# Fitting a nanobody to a helix-turn-helix domain

The surface we are looking at is made mostly of two helices and the loop between them, with hydrophobic side chains set among polar and charged ones. It belongs to an archaeal helix-turn-helix type 11 domain-containing protein, and our binder is a nanobody.

Here is the target: MDNLTTNERAIVFVLMNSDLKLSYEDLAAMLGKRKSTIRGQVNSIKQKSEGLIEEIIGENNKKRVFIPEQTRDLLLKTNKVRNKGKR

And here is the starting nanobody: QVQLVESGGGLVQAGGSLRLSCTASGRTSSIFNMAWFRQAPGKEREFLATVSISTGETYYMDSVKGRFTISRDKGKNTVYLQMDSLKPEDTAVYYCTAFSYGRPAKKYWGQGTQVTVSS

The predicted pose of the binder on its target:
């Protein structure tokens, strides 16, 4: 988390705050980036923070990315502390 | 099926403030995320900030962090962008976006509102 860039943290934010596993196309649209840029950033996150983001093959054989449930629970405990502030 | 209407743009002197609004209407119950983008003349569209509709959590890009605040109206499908300490570099058309659940997720854009910051 601490070694992620602003763009990488934006991806983590979107995944944490969506009920869906998102395709690379979804992330690209939501963050205004090219799909190839999102792929590179996801790969960077995976190298910097093992287990934070995983991929599966979803419906229509599209790769989808998500934060595993156990990791989400840990991050939500941290976010509950921060949620009492404006950020 | 979702319509977004931005308002609040205009002309302001450097150092000033503006508050943009974006109201979603139509089939809004599945919207899970709303965001602000901008596009300056001759530049690519730039993501600025986003808010989760379900949790209220916000995220900001470095270019606007500390100066802009995204918020939402509880119980309404309206998000705001409070823009403080405006600079001439902030001159752009500002767009609201919304994302709704779907496979793939569906994205919606407003028509944009012009913000002009004079020196």
């Amino acid at each position: 988390m601490d070694n992620l860039t602003t763009n990488e943290r934006a991806i983590v934010f979107v995944l944490m705050n969506s009920d869906l596993k998102l395709s690379y196309e979804d992330l690209a649209a939501m963050l205004g980036k090219r799909k190839s840029t999102i792929r590179g950033q996801v790969n960077s996150i995976k190298q910097k923070s093992e287990g934070l983001i995983e991929e599966i093959i979803g419906e229509n054989n599209k790769k989808r990315v998500f934060i595993p449930e156990q990791t989400r629970d840990l991050l939500l405990k941290t976010n509950k502390v921060r949620n009492k502030g404006k950020r | 099926q979702v319509q977004l209407v931005e308002s609040g743009g205009g002309l302001v002197q450097a150092g000033g403030s503006l508050r943009l609004s974006c109201t979603a209407s139509g089939r809004t119950s599945s919207i899970f995320n709303m965001a602000w983008f901008r596009q300056a003349p001759g530049k690519e569209r730039e993501f600025l900030a986003t808010v989760s509709i379900s949790t209220g959590e916000t995220y900001y890009m470095d270019s606007v962090k500390g100066r802009f605040t995204i918020s939402r109206d509880k119980g309404k499908n309206t998000v705001y962008l409070q823009m403080d300490s405006l600079k001439p570099e902030d001159t752009a058309v500002y767009y609201c976006t919304a994302f709704s659940y779907g496979r793939p997720a569906k994205k919606y854009w407003g028509q944009g509102t012009q913000v002009t910051v004079s020196s």

Every structure and effect we discuss comes from a computed prediction of the interface, and none is measured. Numbering runs sequentially along each chain, with no antibody scheme. A script makes each variant from the current lead, the best design so far, and substitutions are always in the binder.

## The three binding loops

We begin in CDR1 with p.Phe32Gly. The starting nanobody has no reliable placement on the target, so we cannot say what any of its residues touch. This variant is predicted to leave the binder less able to bind. Its placement is also uncertain, so contacts offer no explanation.

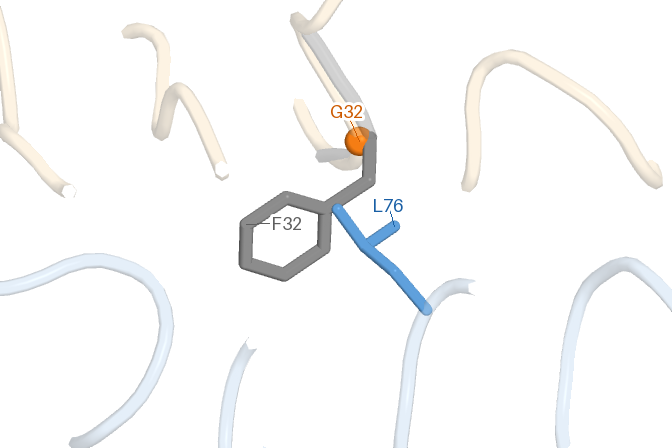
Here is p.Phe32Gly near target Leu76, with the old binder laid onto the new pose, the old side chain gray, the new residue orange and the target blue. In every panel, a dashed line is a polar contact in that particular model; the text follows the consensus of the predictions, so the two can differ.

Next comes p.Lys107Leu, which removes a positive charge from CDR3. If it is made, the binder is expected to bind worse, and the pose stays unresolved.

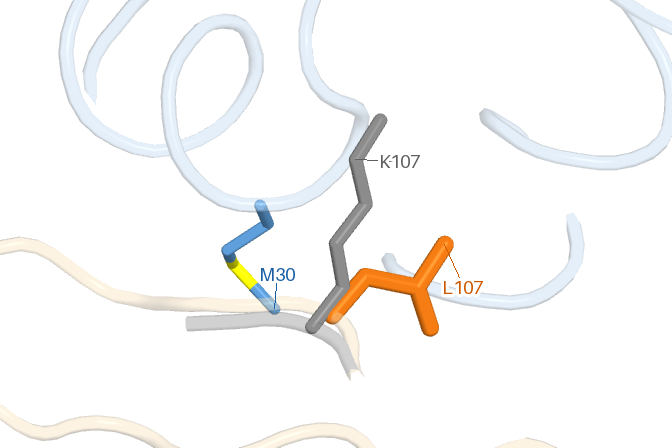
An overlay shows p.Lys107Leu near target Met30.

In CDR2, p.Thr50Asn trades a hydroxyl for an amide. According to the prediction, it binds worse than the current lead, again without a trustworthy pose.

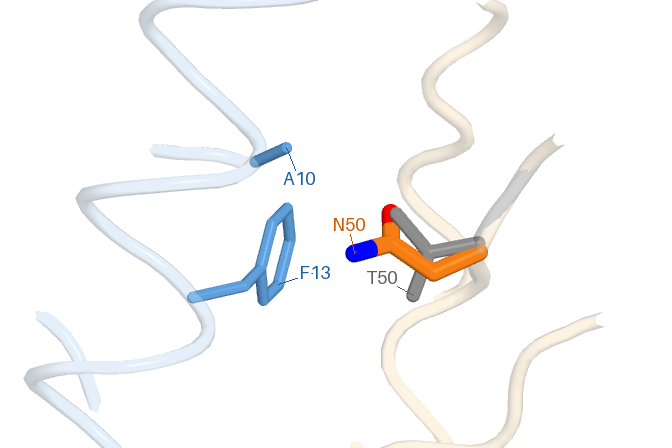
An overlay shows p.Thr50Asn near target Ala10 and Phe13.

Now take p.Phe32Thr and p.Asn33Asp in CDR1, together with p.Ser54Arg and p.Thr55Ser in CDR2. This variant is modelled as a poorer binder, and we have no dependable contacts to say why.

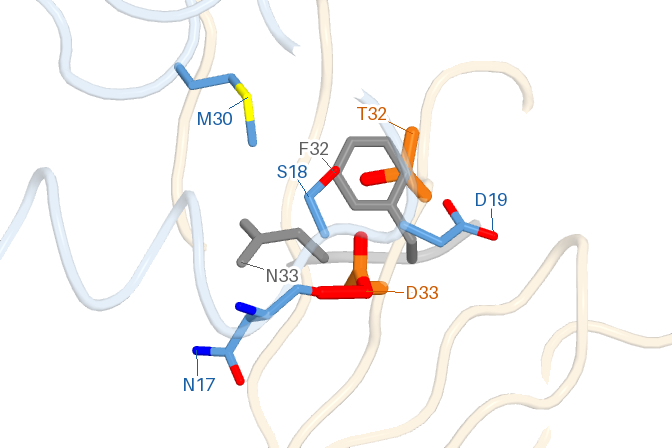
Here p.Phe32Thr and p.Asn33Asp appear with target Asn17, Ser18, Asp19 and Met30.

In CDR3, p.Phe99Leu replaces a ring with a branched chain. If we make it, predicted binding weakens, and the nanobody remains unplaced.

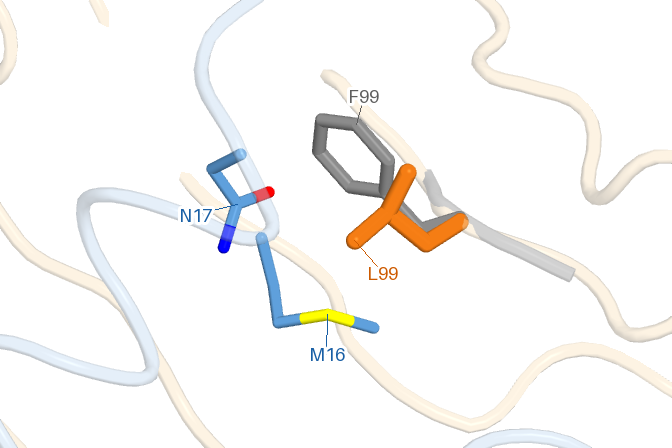
An overlay shows p.Phe99Leu near target Met16 and Asn17.

What about p.Phe32Thr alone in CDR1? The prediction has it binding worse than the current lead, with its position still in doubt.

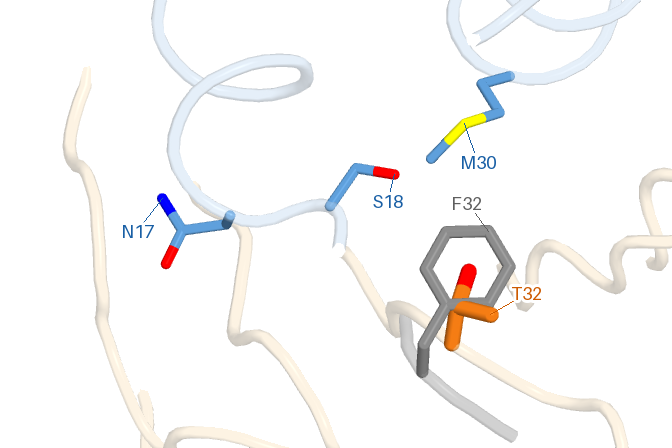
We see p.Phe32Thr with target Asn17, Ser18 and Met30.

Another variant spans all three loops, with p.Phe32Ile, p.Ser52Asp, p.Phe99Leu and p.Tyr101Thr. It is expected to leave the nanobody less able to bind. No clear pose emerges, and the starting design remains the current lead.

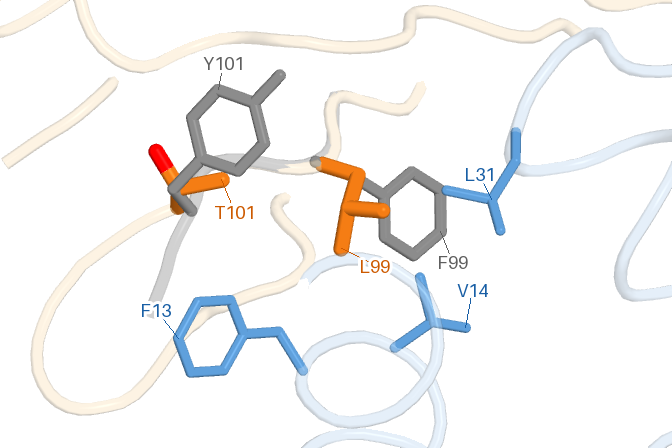
An overlay shows p.Phe99Leu and p.Tyr101Thr with target Phe13, Val14 and Leu31.

## CDR1 and the target's helices

Consider p.Asn33Phe, which puts an aromatic ring in place of a small amide whose contacts are unknown. If it is made, the binder is predicted to bind far better, and this becomes the current lead. We now have a credible pose, in which binder Phe33 rests against target Phe13, Val14, Asn17 and Met30. The ring probably anchors the nanobody by covering a largely hydrophobic patch across both helices, which asparagine would suit poorly.

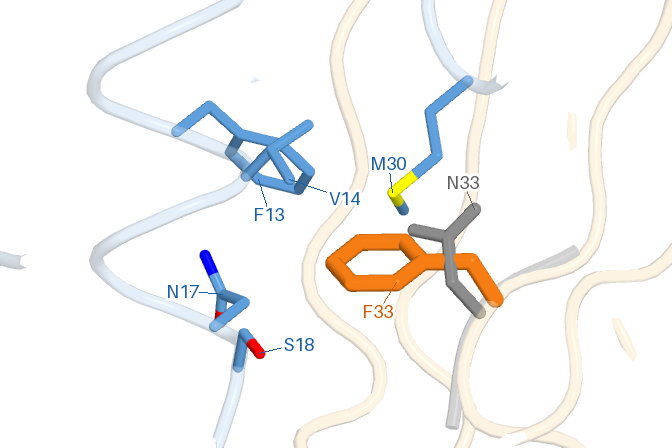
We see p.Asn33Phe among target Phe13, Val14, Asn17, Ser18 and Met30.

## The CDR3 and CDR2 flanks

In CDR3, binder Tyr101 lies against Leu20 of the target's loop, and the substitution is p.Tyr101Met. According to the prediction, this variant binds worse than the current lead. Methionine still reaches Leu20, so the contacts do not explain the loss.

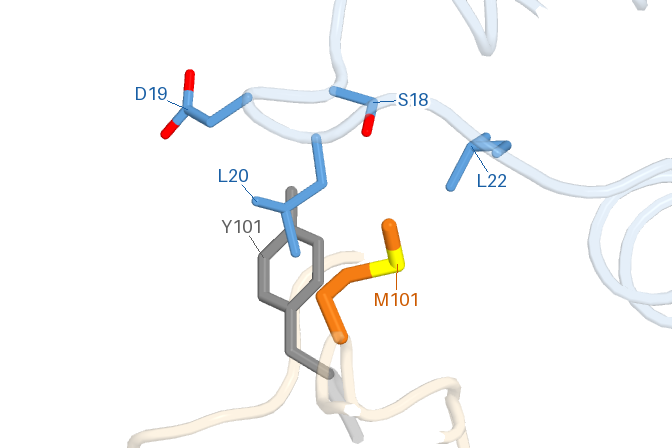
Here is p.Tyr101Met with target Ser18, Asp19, Leu20 and Leu22.

Next we combine p.Phe33Met, p.Glu57Leu, p.Phe99Tyr and p.Tyr101Met. Binder Phe33 and Tyr101 sit as just described, Glu57 in CDR2 touches target Phe13 and Asn17, and Phe99 touches target Ala29 and Met30. The variant is predicted to bind less well.

Both methionines keep their predecessors' partners. Binder Leu57 loses target Asn17, while Tyr99 leaves target Ala29 and hydrogen-bonds to target Asp26. Elsewhere, binder Ser52 gains a hydrogen bond to target Asn17, and binder Tyr59 loses one to target Thr6. A flexible chain at position 33 may anchor less well than a ring, but we cannot separate the causes.

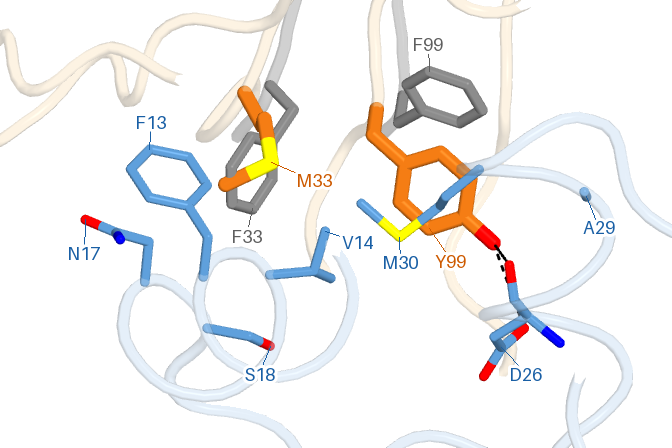
Here p.Phe33Met and p.Phe99Tyr appear with target residues including Phe13, Asn17, Asp26 and Met30.

Now p.Phe99Met alone replaces the ring lying on target Ala29 and Met30. If it is made, the binder is expected to bind worse. The new side chain retains only Met30, which suggests that it covers this helix less effectively.

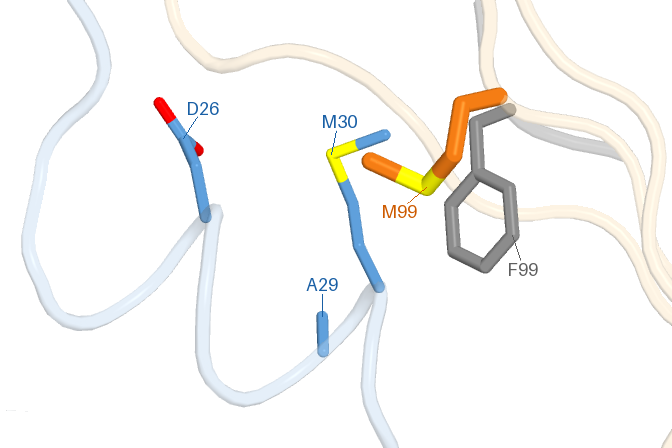
We see p.Phe99Met with target Asp26, Ala29 and Met30.

Take p.Ser52Gly, p.Thr58Val, p.Tyr59Ser and p.Tyr101Arg together. In CDR2, Ser52 touches target Asn17, and Thr58 grazes target Phe13 and Arg87. Binder Tyr59 hydrogen-bonds to target Thr6 and lies along Arg9, Ala10 and Phe13, while binder Tyr101 meets target Leu20. By the prediction, this variant binds far worse than the current lead. The pose becomes uncertain again. Losing both tyrosines is a plausible cause, though neither is isolated here.

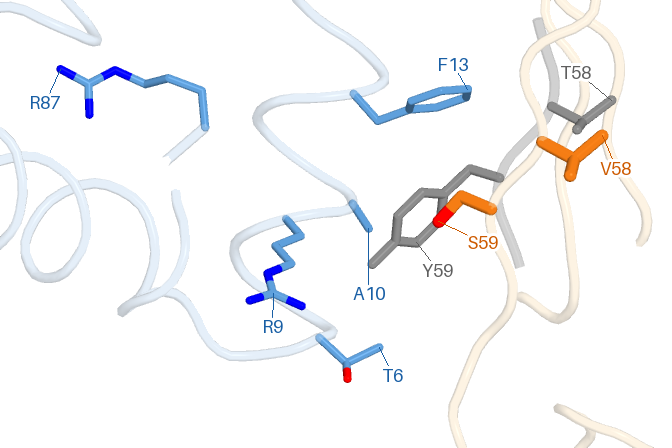
Here p.Tyr59Ser and p.Thr58Val appear with target Thr6, Arg9, Ala10, Phe13 and Arg87.

Within CDR3, we combine p.Phe99Tyr, p.Ser100Leu, p.Tyr101Met and p.Ala105Val. Beforehand, Phe99 touches target Ala29 and Met30, Ser100 has no consistent partner, Tyr101 meets target Leu20, and Ala105 just brushes target Asp26. This variant is predicted to leave the nanobody far better able to bind, and all four substitutions carry forward.

Binder Tyr99 lies against target Met30 and hydrogen-bonds to its backbone. Binder Val105 settles against target Asp26, bonding to it through the valine's backbone. Leu100 still lacks a steady partner, and Met101 keeps target Leu20. Binder Phe32 now also reaches Leu20, and binder Arg103 meets target Arg64. The loop may simply sit better as a whole. Notice that p.Tyr101Met was unfavorable alone and p.Phe99Tyr appeared in a losing group, so context may matter, and no single substitution earns the credit.

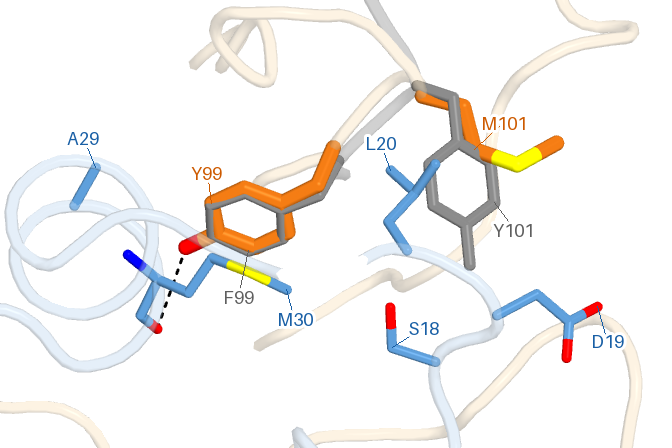
We see p.Phe99Tyr and p.Tyr101Met with target Ser18, Asp19, Leu20, Ala29 and Met30.

## Around target Phe13 and Asn17

Back in CDR1, p.Phe33Val changes the residue touching target Phe13, Val14, Asn17 and Met30. If we make it, the binder is predicted to bind far worse. It no longer has a reliable placement. Hydrophobicity alone seems insufficient, since valine is probably too short to span the patch.

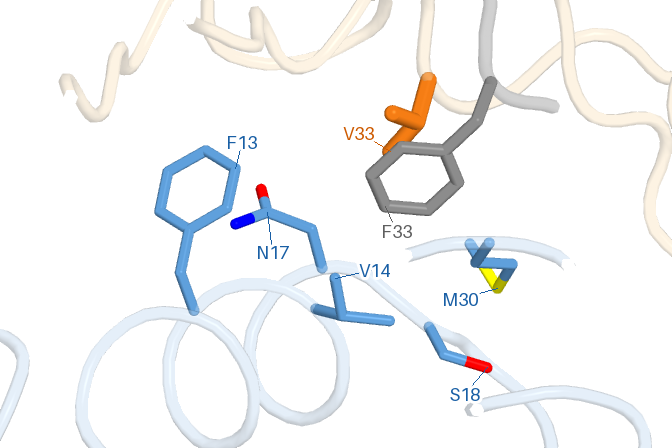
Here is p.Phe33Val with target Phe13, Val14, Asn17, Ser18 and Met30.

Next come p.Glu57Gln, p.Thr58Asp, p.Tyr99Trp and p.Pro104Asn. Binder Glu57 touches target Phe13 and Asn17, and Tyr99 bonds to target Met30, while Thr58 and Pro104 skim target Phe13 and Asp26, respectively. According to the prediction, this variant binds far worse than the current lead.

Binder Gln57 loses target Asn17, Asp58 only grazes target Phe13 and Asn83, and Asn104 finds no lasting contact. Trp99 touches target Ala29 and Met30 without the hydrogen bond. Binder Phe32 and Arg103 also leave target Leu20 and Arg64. The missing bond and looser packing may both contribute.

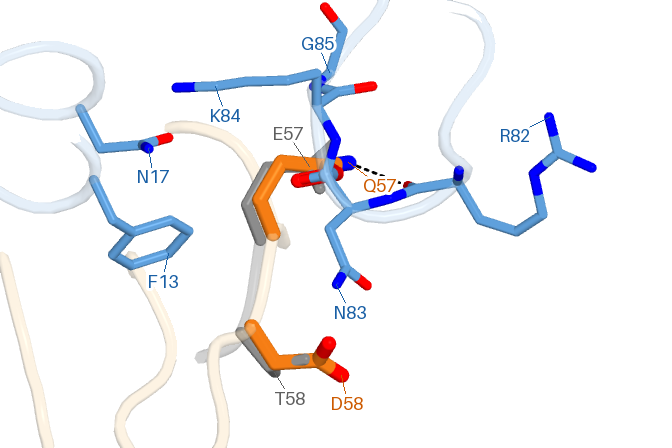
Here p.Glu57Gln and p.Thr58Asp appear with target residues including Phe13, Asn17 and Asn83.

In CDR2, p.Ser52Arg replaces a small residue resting on target Asn17. This variant is expected to leave the binder better able to bind, and it becomes the current lead. Binder Arg52 hydrogen-bonds to the backbone of Asn17 and forms a salt bridge with target Asp19. Its reach and charge apparently outweigh some lost packing, as binder Phe32 leaves target Leu20 and Met30, and binder Phe33 leaves target Val14.

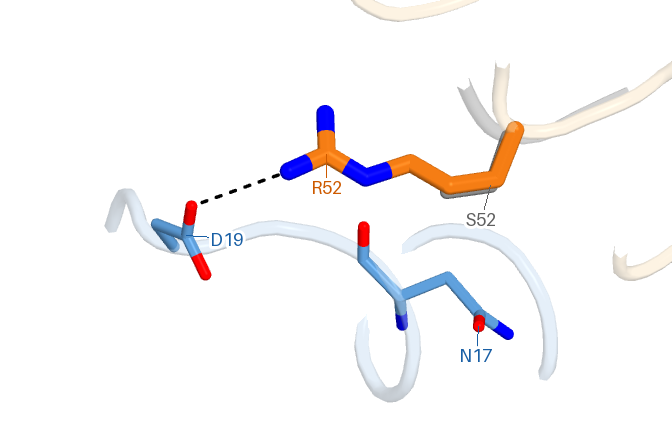
We see p.Ser52Arg with target Asn17 and Asp19.

## The target's N-terminal helix

Consider p.Tyr59Leu. This CDR2 tyrosine hydrogen-bonds to both the backbone and side chain of target Thr6, and lies along Arg9, Ala10 and Phe13. If the substitution is made, predicted binding is far worse.

Leucine keeps target Ala10 and Phe13 but loses Arg9 and the bonds to Thr6. In the binder's framework, Met61 picks up target Asn7, while Asp62 exchanges one hydrogen bond to Thr6 for another and loses its salt bridge with Arg9. The tyrosine's ring and hydroxyl likely hold this whole edge in place.

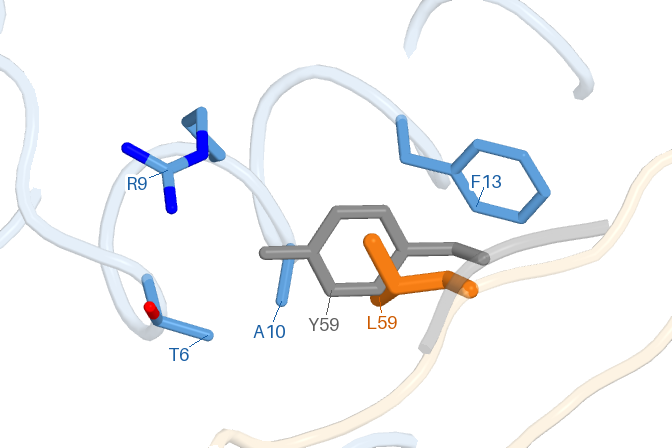
Here is p.Tyr59Leu with target Thr6, Arg9, Ala10 and Phe13.

## The whole interface

The best design carries p.Asn33Phe, p.Ser52Arg, p.Phe99Tyr, p.Ser100Leu, p.Tyr101Met and p.Ala105Val. It has a confidently modelled interface and is predicted to bind far better than the start.

Here is its sequence: QVQLVESGGGLVQAGGSLRLSCTASGRTSSIFFMAWFRQAPGKEREFLATVRISTGETYYMDSVKGRFTISRDKGKNTVYLQMDSLKPEDTAVYYCTAYLMGRPVKKYWGQGTQVTVSS

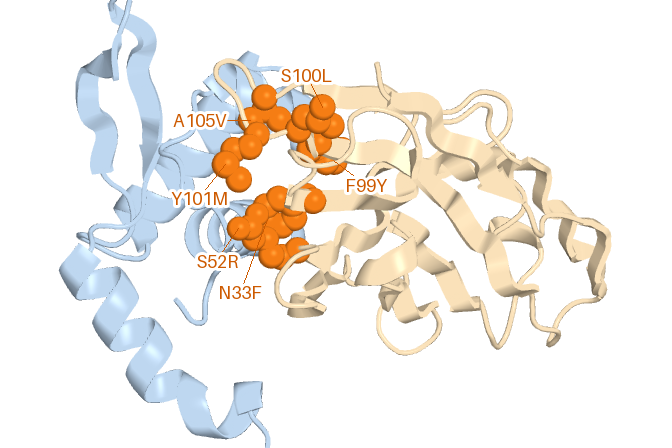
The whole complex shows the target in pale blue and the binder in pale orange, with side chains that differ from the start as orange spheres.

So what does this target want? The predictions favor phenylalanine at binder position 33, across target Phe13, Asn17 and Met30. In CDR2, they favor tyrosine at 59, bonding to target Thr6, and a long, positive arginine at 52, reaching target Asp19. In CDR3, they favor Tyr99, Leu100, Met101 and Val105 as a set, covering target Leu20, Asp26 and Met30. Framework Phe37 and Phe47 also meet target Leu31, though no variant tests them.

The predictions argue against a short side chain at binder position 33, leucine at 59, and methionine introduced alone at 99 or 101. Overall, they favor an aromatic center, bordered by residues that pair close packing with hydrogen bonds or complementary charge.